Substitutions in a minibinder against a GA module-containing protein

Target, a GA module-containing protein: DKLTDLANEINDQSHANDLAALQELVENAQQAKEGLNGDEKNLEIAQAIDKLKNLSTEQKTQLKTLVEAQNSLADAQTIKQNATDLNTKLTELKAKLTDANEVKSKPIYLLESQNEQDTLNNAITQANQLLSNVQNTQFDQNNLTNLVTLTQDAQAKTESLNNAIQQLNGVHKDLIAKINEFELLTPEEKATLKETVKTFDKNLTKEQVLSHLENYLEKSKS

Starting minibinder: GIKEEAKKLVKQVLKIKGKSEQEQVNALMRLYAKEGKRGVAIIWEAHKMLSKEDKKIFRKMISNVADAAGKLLKKFKKKLKKNNN

This is the structural model for those sequences.
């Protein structure tokens, strides 16, 4: 029926019932199809780039132009992967910046030492500088290494923020909780102890600080 | 050359895009029969010349032709096997 009609047309035009000629026709038809599917894969890559919320419209346009110019799908996928990695690390950095600002908004933060406050504020400043630098970075053919370099920097700034937060949350949080447990102290006496805790050497271990606080409490009873 | 043949193919695609699947397959199968491997280059070049919507239609036509060619090859192989006992 349909297949037989096509075979007859081919035989009438140029191809005999030769198996080799028909195999070549099938091979050519598959090759044509696969070449057009390659263009669709590049379109899918371009659409993925459009979804990267941390990149500007200009940056996305530069990347899409480069994807279309690549000689291979593998090279186009590498550009997409590097851009996606950067976008992911910038999302993580912005989330950690939100965490850092939340820490600063809590009353316990006021009891952190000046050194720990300075460390967190410096990490916040450097993260914001990186975000500003990203906005001014080109991702054209001559500057594609910027995708990798900025990704590494975003990861480093996120680690700096996390480390600065962890130093805050360990010592002073436990000390404030301990001070609040003192049943026989007035609110004013508790406030005085909280100020005293701020003078403790930042290099003291948690146990050393707690020991100092317990000694202070024992002496105040006498 | 290839671009001239591609322009002819674009005109043909626009003419047949409303026709039946059978008619579309027949027309494009003749391209492979006439041009051989050169037909691949003509198809890729014609695709570049088409509108976004017509590109989608053309890709479906090309896929349908590949499927039809594969079925034809299988049917032809069965005939050869029967004739050889």
């Amino acid at each position: 029926d349909k297949l037989t009609d096509l075979a007859n047309e081919i035989n009438d035009q140029s191809h005999a019932n030769d198996l080799a000629a028909l195999q070549e026709l099938v091979e050519n038809a598959q090759q044509a199809k696969e070449g057009l599917n390659g263009d669709e894969k590049n379109l899918e890559i371009a659409q993925a780039i459009d979804k990267l919320k941390n990149l500007s419209t200009e940056q996305k346009t530069q990347l899409k132009t480069l994807v279309e110019a690549q000689n291979s799908l593998a090279d186009a996928q590498t550009i997409k992967q590097n851009a996606t990695d950067l976008n992911t690390k910038l999302t993580e950095l912005k989330a950690k910046l939100t965490d850092a600002n939340e820490v600063k908004s809590k009353p316990i933060y006021l009891l952190e030492s000046q050194n720990e406050q300075d460390t967190l504020n410096n990490a916040i400043t450097q993260a914001n500088q990186l975000l500003s630098n990203v906005q001014n970075t080109q991702f054209d053919q001559n500057n594609l290494t910027n995708l990798v370099t900025l990704t590494q920097d975003a990861q480093a700034k996120t680690e700096s923020l996390n480390n600065a937060i962890q130093q805050l949350n360990g010592v002073h949080k436990d000390l404030i909780a301990k001070i609040n447990e003192f049943e026989l102290l007035t609110p004013e006496e508790k406030a005085t102890l909280k100020e005293t805790v701020k003078t403790f050497d930042k290099n003291l271990t948690k146990e050393q600080v707690l020991s100092h606080l317990e000694n202070y409490l024992e002496k105040s009873k006498s | 050359g290839i671009k001239e043949e591609a322009k002819k193919l674009v005109k043909q695609v626009l003419k047949i895009k409303g026709k039946s699947e059978q008619e579309q397959v027949n027309a494009l199968m003749r391209l492979y029969a006439k041009e051989g491997k050169r037909g691949v280059a003509i198809i890729w070049e014609a695709h570049k010349m088409l509108s976004k919507e017509d590109k989608k239609i053309f890709r479906k036509m090309i896929s349908n032709v590949a499927d039809a060619a594969g079925k034809l090859l299988k049917k032809f192989k069965k005939k050869l096997k029967k004739n050889n006992n």

Every structure and outcome described here was computed rather than measured.

1. The first substitution was p.Trp44Tyr, in binder helix 3, where the tryptophan lay against target Gln31, Ala32, Gly35 and Leu36 and hydrogen-bonded to the Ala32 backbone. Next to the starting design, the variant was predicted to bind far better, and it became the parent. Tyr44 kept Gly35 and Leu36, reached target Ser72, and hydrogen-bonded to the Gly35 backbone and, through its own backbone, to target Asn71. Binder Gly36, His47 and Asp67 gained polar links to target Asn28, Asn71 and Lys33, respectively, so the smaller ring may have let the whole face settle.

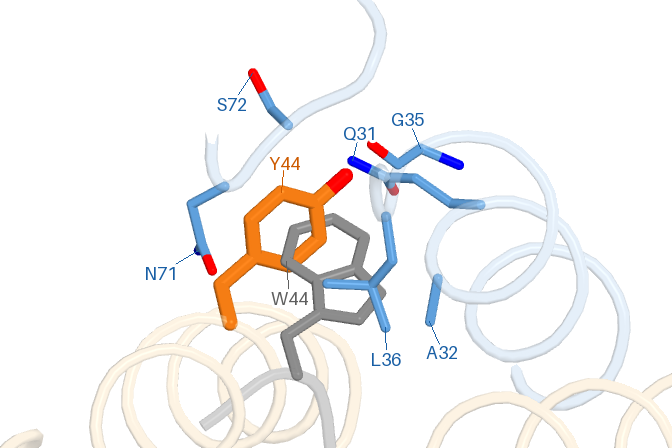
The p.Trp44Tyr site, old side chain gray and new orange, with target residues including Gly35, Leu36 and Asn71 in blue. Throughout, dashed lines are the polar contacts of just the one model drawn; the text follows the consensus of the predictions, so the two can differ.

2. In helix 3, p.Lys48Asn replaced a lysine that rested on target Asn71. With this substitution, the modelled association deteriorated sharply, and the parent was kept. Asn48 made no lasting contact, and the hydrogen bonds from binder Gly36 and Tyr44 to target Asn28, Gly35 and Asn71 disappeared. Asparagine was probably too short to reach Asn71.

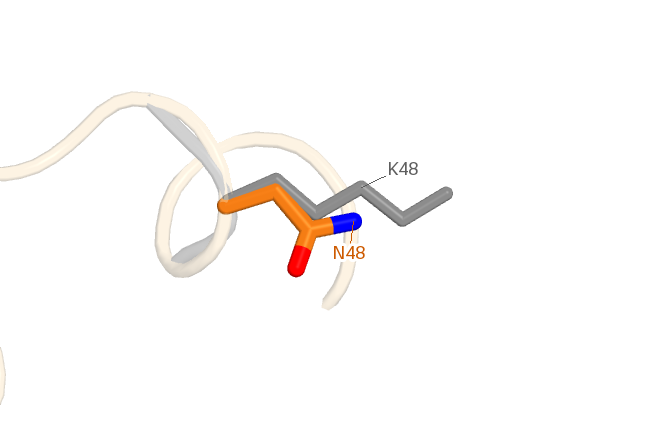
The p.Lys48Asn site, old binder superposed on the new pose, with no target residue near enough to draw.

3. The next round tried p.Ile43His, at a helix 3 residue touching target Ala32. In silico, affinity fell far below the parent's. His43 only grazed Ala32, suggesting that a flat, polar ring fitted that methyl group less well than a branched hydrocarbon did.

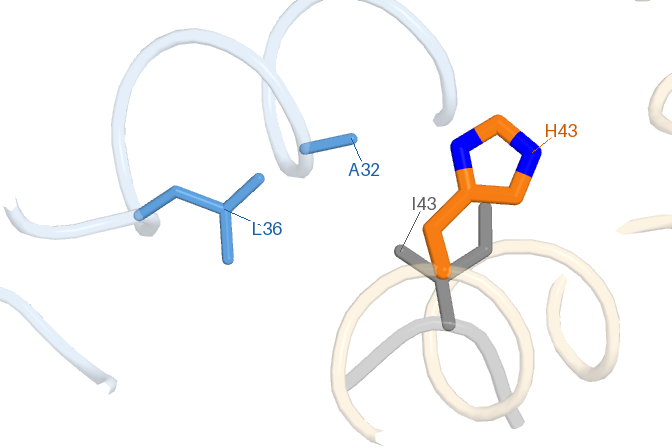
The p.Ile43His site with target Ala32 and Leu36.

4. The pair p.Tyr44Val/p.Ala69Pro changed the tyrosine contacting target Gly35, Leu36, Asn71 and Ser72, and a helix 4 alanine against target Val26. Relative to the parent, predicted binding deteriorated greatly. The binder could not be placed reliably on the target. Losing the ring, putting proline in a helix, or both could have been responsible.

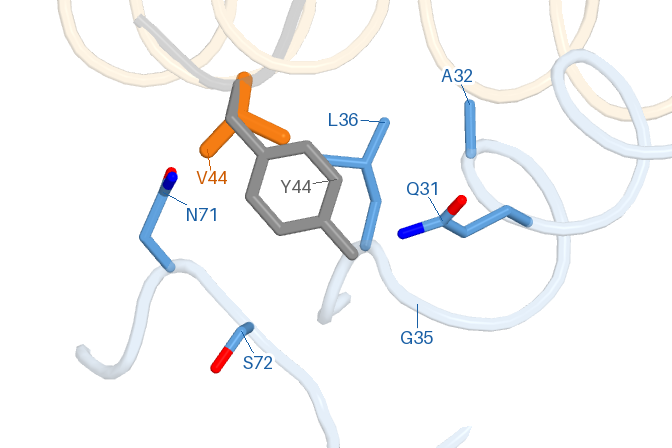
The p.Tyr44Val site, variant superposed on the parent's pose, with target residues including Gly35, Leu36 and Asn71.

5. In p.Lys48Ala/p.Lys71Arg, the first lysine had touched target Asn71, while the second, in helix 4, had no stable partner. The variant was predicted to bind far worse than the parent. Neither new residue engaged the target, and the hydrogen bonds lost in round 2 went again. That resemblance pointed to losing Lys48, although Arg71 was never tested alone.

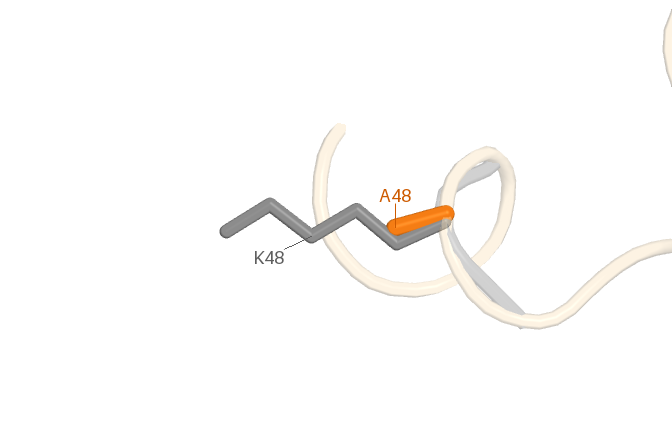
The p.Lys48Ala site, old binder superposed on the new pose, with no target residue within drawing range.

6. Both substitutions of p.Lys52Phe/p.Leu80Phe lay in helix 4, where Lys52 had brushed target Asp39 and Leu80 had contacted target Leu19. With this pair, the modelled association improved, and the variant became the parent. Phe52 lay against target Thr65, Glu68 and Ala69, whereas Phe80 held no contact. Binder Tyr44 and His47 gained hydrogen bonds to the backbones of target Gln31 and Asn71, respectively. The new aromatic patch seemed the likelier cause, though neither substitution was isolated. The bonds lost in rounds 2 and 5 vanished here too, so they were apparently dispensable.

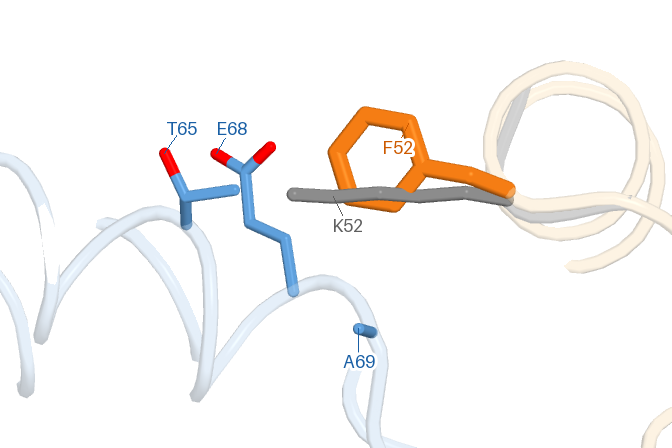
The p.Lys52Phe site, old binder superposed on the new pose, with target Thr65, Glu68 and Ala69.

7. In helix 2, p.Arg30Lys replaced an arginine salt-bridged to target Glu9. Computed affinity was about level with that of the parent, which was retained. Lys30 found no regular partner, so the bridge probably contributed little.

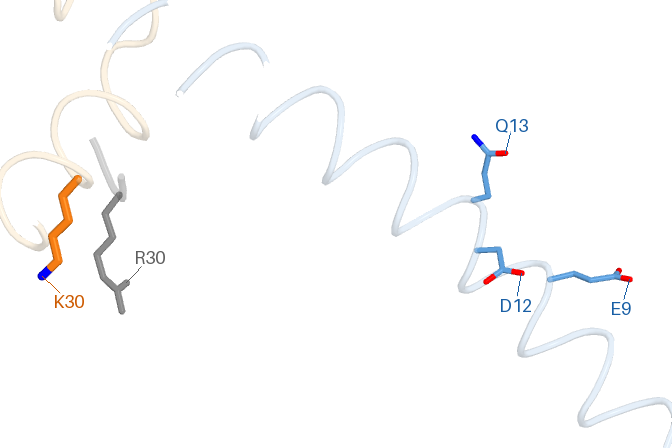
The p.Arg30Lys site with target Glu9, Asp12 and Gln13.

8. The pair p.Gly36Ala/p.Ala66Ile altered a loop glycine skimming target Asn28 and a helix 4 alanine against target Ala29 and Lys33. Relative to the parent, predicted binding weakened greatly. Ala36 grazed target Glu24 and Ile66 added target Gln30, but the hydrogen bonds gained in round 6 were lost. Extra bulk may have displaced the helices, or the loop may have needed glycine's flexibility.

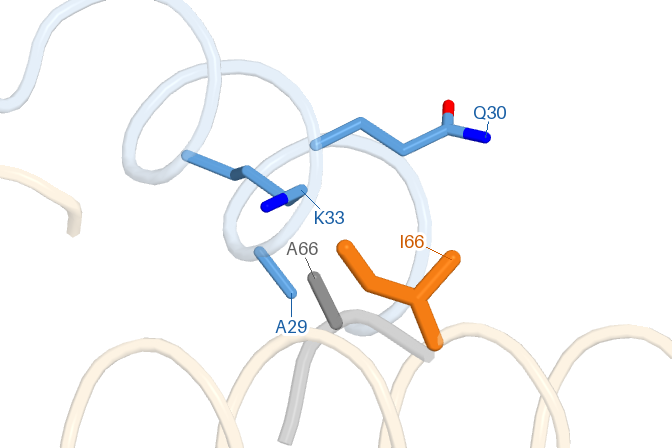
The p.Ala66Ile site with target Ala29, Gln30 and Lys33.

9. Next came p.Val40Leu, at a helix 3 valine nestled against target Asn28, Gln31 and Ala32. Next to the parent, this variant was expected to bind worse. Leu40 lost Asn28, and binder Tyr44 lost its Gln31 hydrogen bond and Ala32 contact. The longer side chain probably crowded a site that valine already filled.

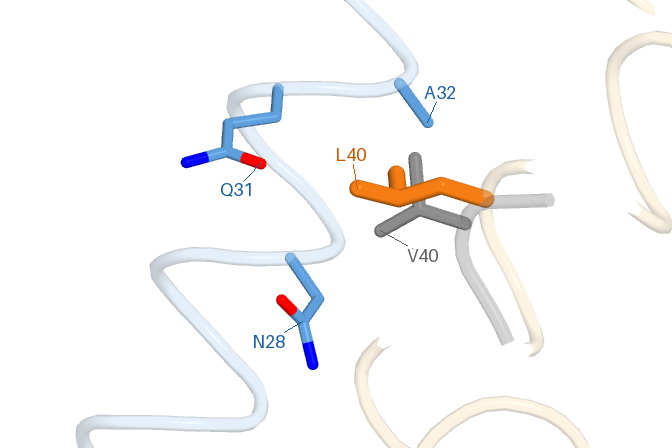
The p.Val40Leu site with target Asn28, Gln31 and Ala32.

10. In helix 4, p.Gly70Phe replaced a glycine in marginal contact with target Val26. With this substitution, the modelled association seemed to hold, and the parent stayed. Phe70 also only skimmed Val26, suggesting room for a ring but little for it to bury.

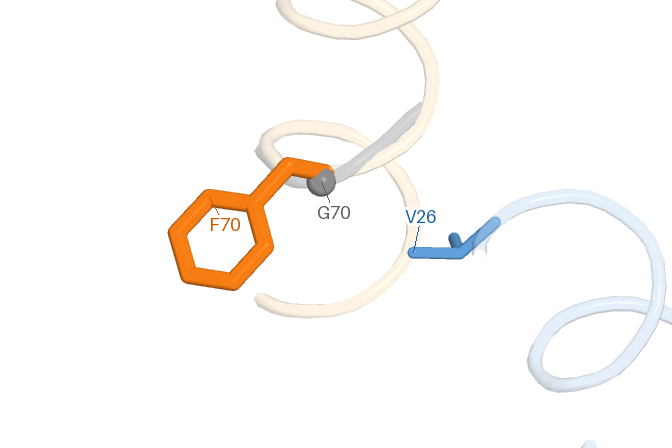
The p.Gly70Phe site with target Val26.

11. The pair p.Lys55Arg/p.Arg59Leu also lay in helix 4. Lys55 had hydrogen-bonded to target Asn71, while Arg59 had run along target Leu36, Asn37 and Gly38, bonding to the Asn37 and Glu68 backbones. In silico, affinity declined steeply from the parent's, and no dependable binding geometry emerged. Leucine's side chain cannot donate hydrogen bonds, a plausible cause, but Arg55 may also have fitted poorly.

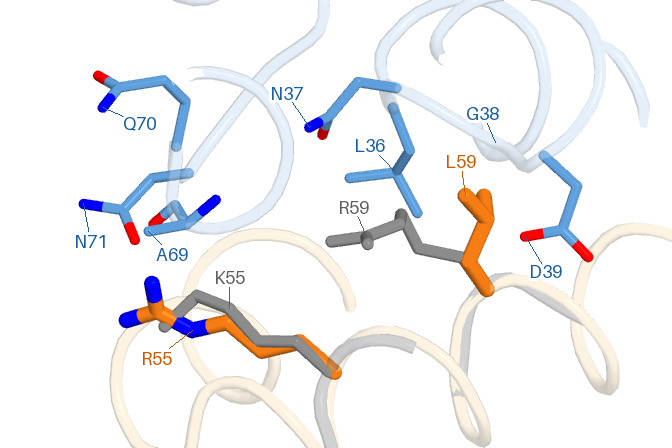
The p.Lys55Arg/p.Arg59Leu sites, variant superposed on the parent's pose, with target residues including Leu36, Asn37 and Asn71.

12. In p.Ala33Leu/p.His47Phe, the helix 2 alanine had lightly touched target Leu25, and the helix 3 histidine had contacted target Leu36 and Asn71, bonding to the latter's backbone. Relative to the parent, predicted binding deteriorated severely. Leu33 reached target Leu6, Phe47 kept only Leu36, and binder Lys55 also let go of Asn71. A ring without nitrogens may have undone this polar network, although Leu33 could have contributed.

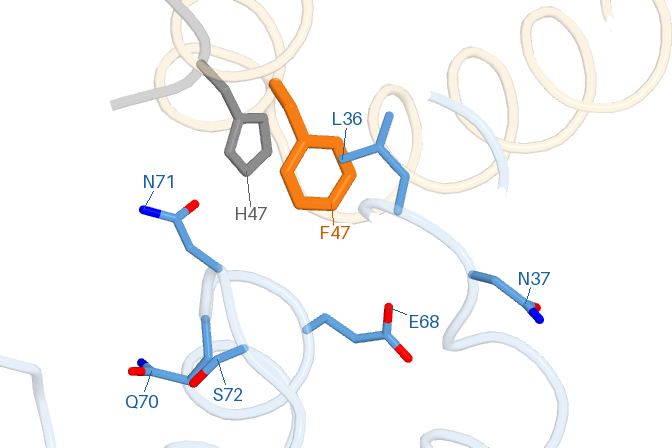
The p.His47Phe site with target residues including Leu36 and Asn71.

13. The pair p.Tyr32Thr/p.Ala69Ile replaced a helix 2 tyrosine spanning target Leu25, Asn28 and Ala29, and the alanine facing target Val26. The variant was predicted to bind much worse than the parent. Thr32 scarcely reached Leu25, Ile69 touched Leu25 and Val26, and binder Met29 lost Leu25. Lost aromatic coverage and crowding by isoleucine were both plausible reasons.

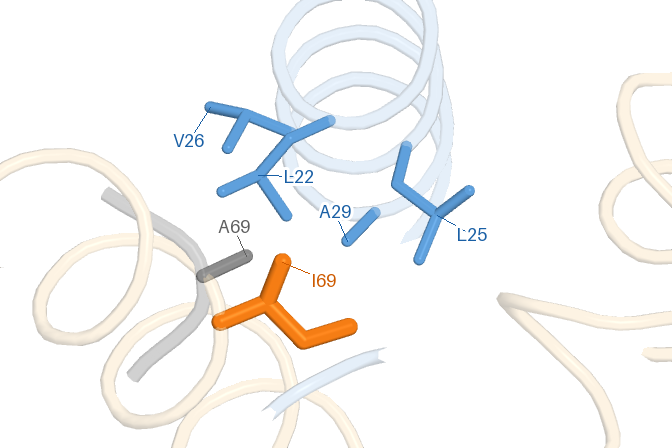
The p.Ala69Ile site with target Leu22, Leu25, Val26 and Ala29.

14. In helix 4, p.Ile62Leu changed a residue seated against target Ala32, Lys33 and Leu36. With this substitution, the modelled association became far weaker than the parent's. Leu62 made only glancing contact with Lys33 and Leu36. Since the two side chains are isomers, the position of the branch probably determined the fit.

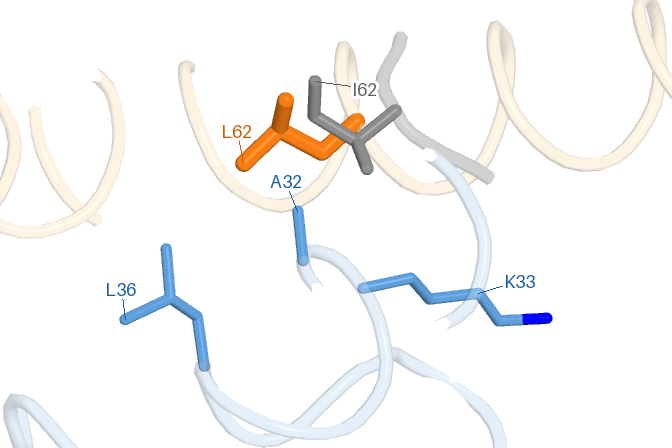
The p.Ile62Leu site with target Ala32, Lys33 and Leu36.

15. Further along helix 4, p.Lys77Arg replaced a lysine lying on target Leu19. Computed affinity was roughly on par with that of the parent, which was kept. Arg77 brushed target Leu19 and Gln23, suggesting a peripheral site that accepted either long basic residue.

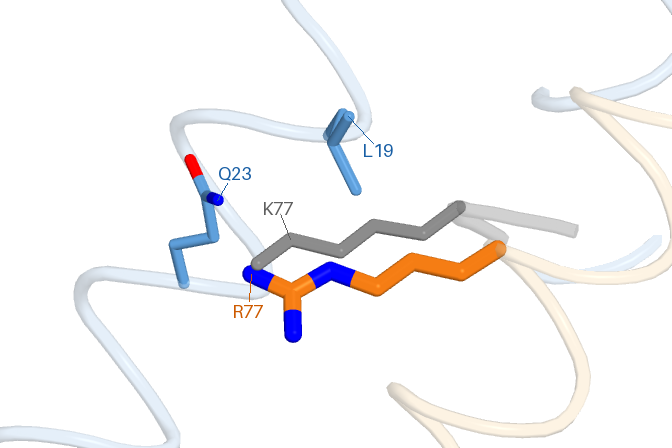
The p.Lys77Arg site with target Leu19 and Gln23.

The best design, from round 6, carried p.Trp44Tyr/p.Lys52Phe/p.Leu80Phe. Its interface was modelled with confidence, and it was predicted to bind far better than the start.

Final sequence: GIKEEAKKLVKQVLKIKGKSEQEQVNALMRLYAKEGKRGVAIIYEAHKMLSFEDKKIFRKMISNVADAAGKLLKKFKKKFKKNNN

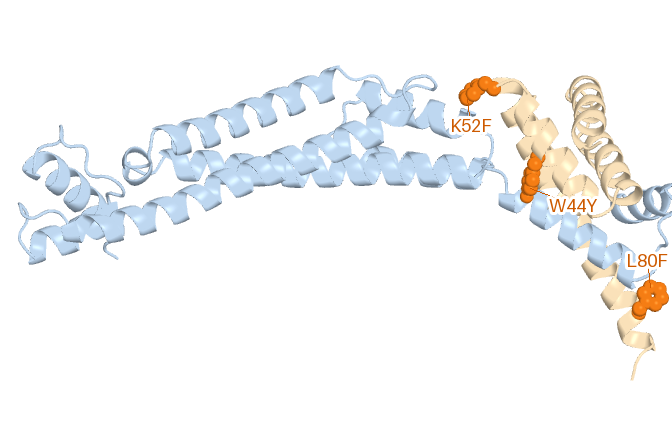
The final complex, target pale blue and binder pale orange, with side chains that differ from the start as orange spheres.

The predictions favored a closely fitted, largely hydrophobic face over target Leu25 to Leu36. On the binder, that meant tyrosine at 44 and the beta-branched Val40, Ile43 and Ile62 around target Ala32. At target Asn71, they favored the long binder Lys48. Paired substitutions suggested, less firmly, aromatic rings at binder positions 32 and 52, hydrogen-bonding His47, Lys55 and Arg59, and small residues at 66 and 69. Binder positions 30, 70 and 77 tolerated the changes tried without predicted gain. The changes to avoid were altered branching or added polarity against target Ala32, shortening of binder Lys48 and, more tentatively, bulk or proline at the interface alanines and loss of hydrogen-bond donors facing the target's loops.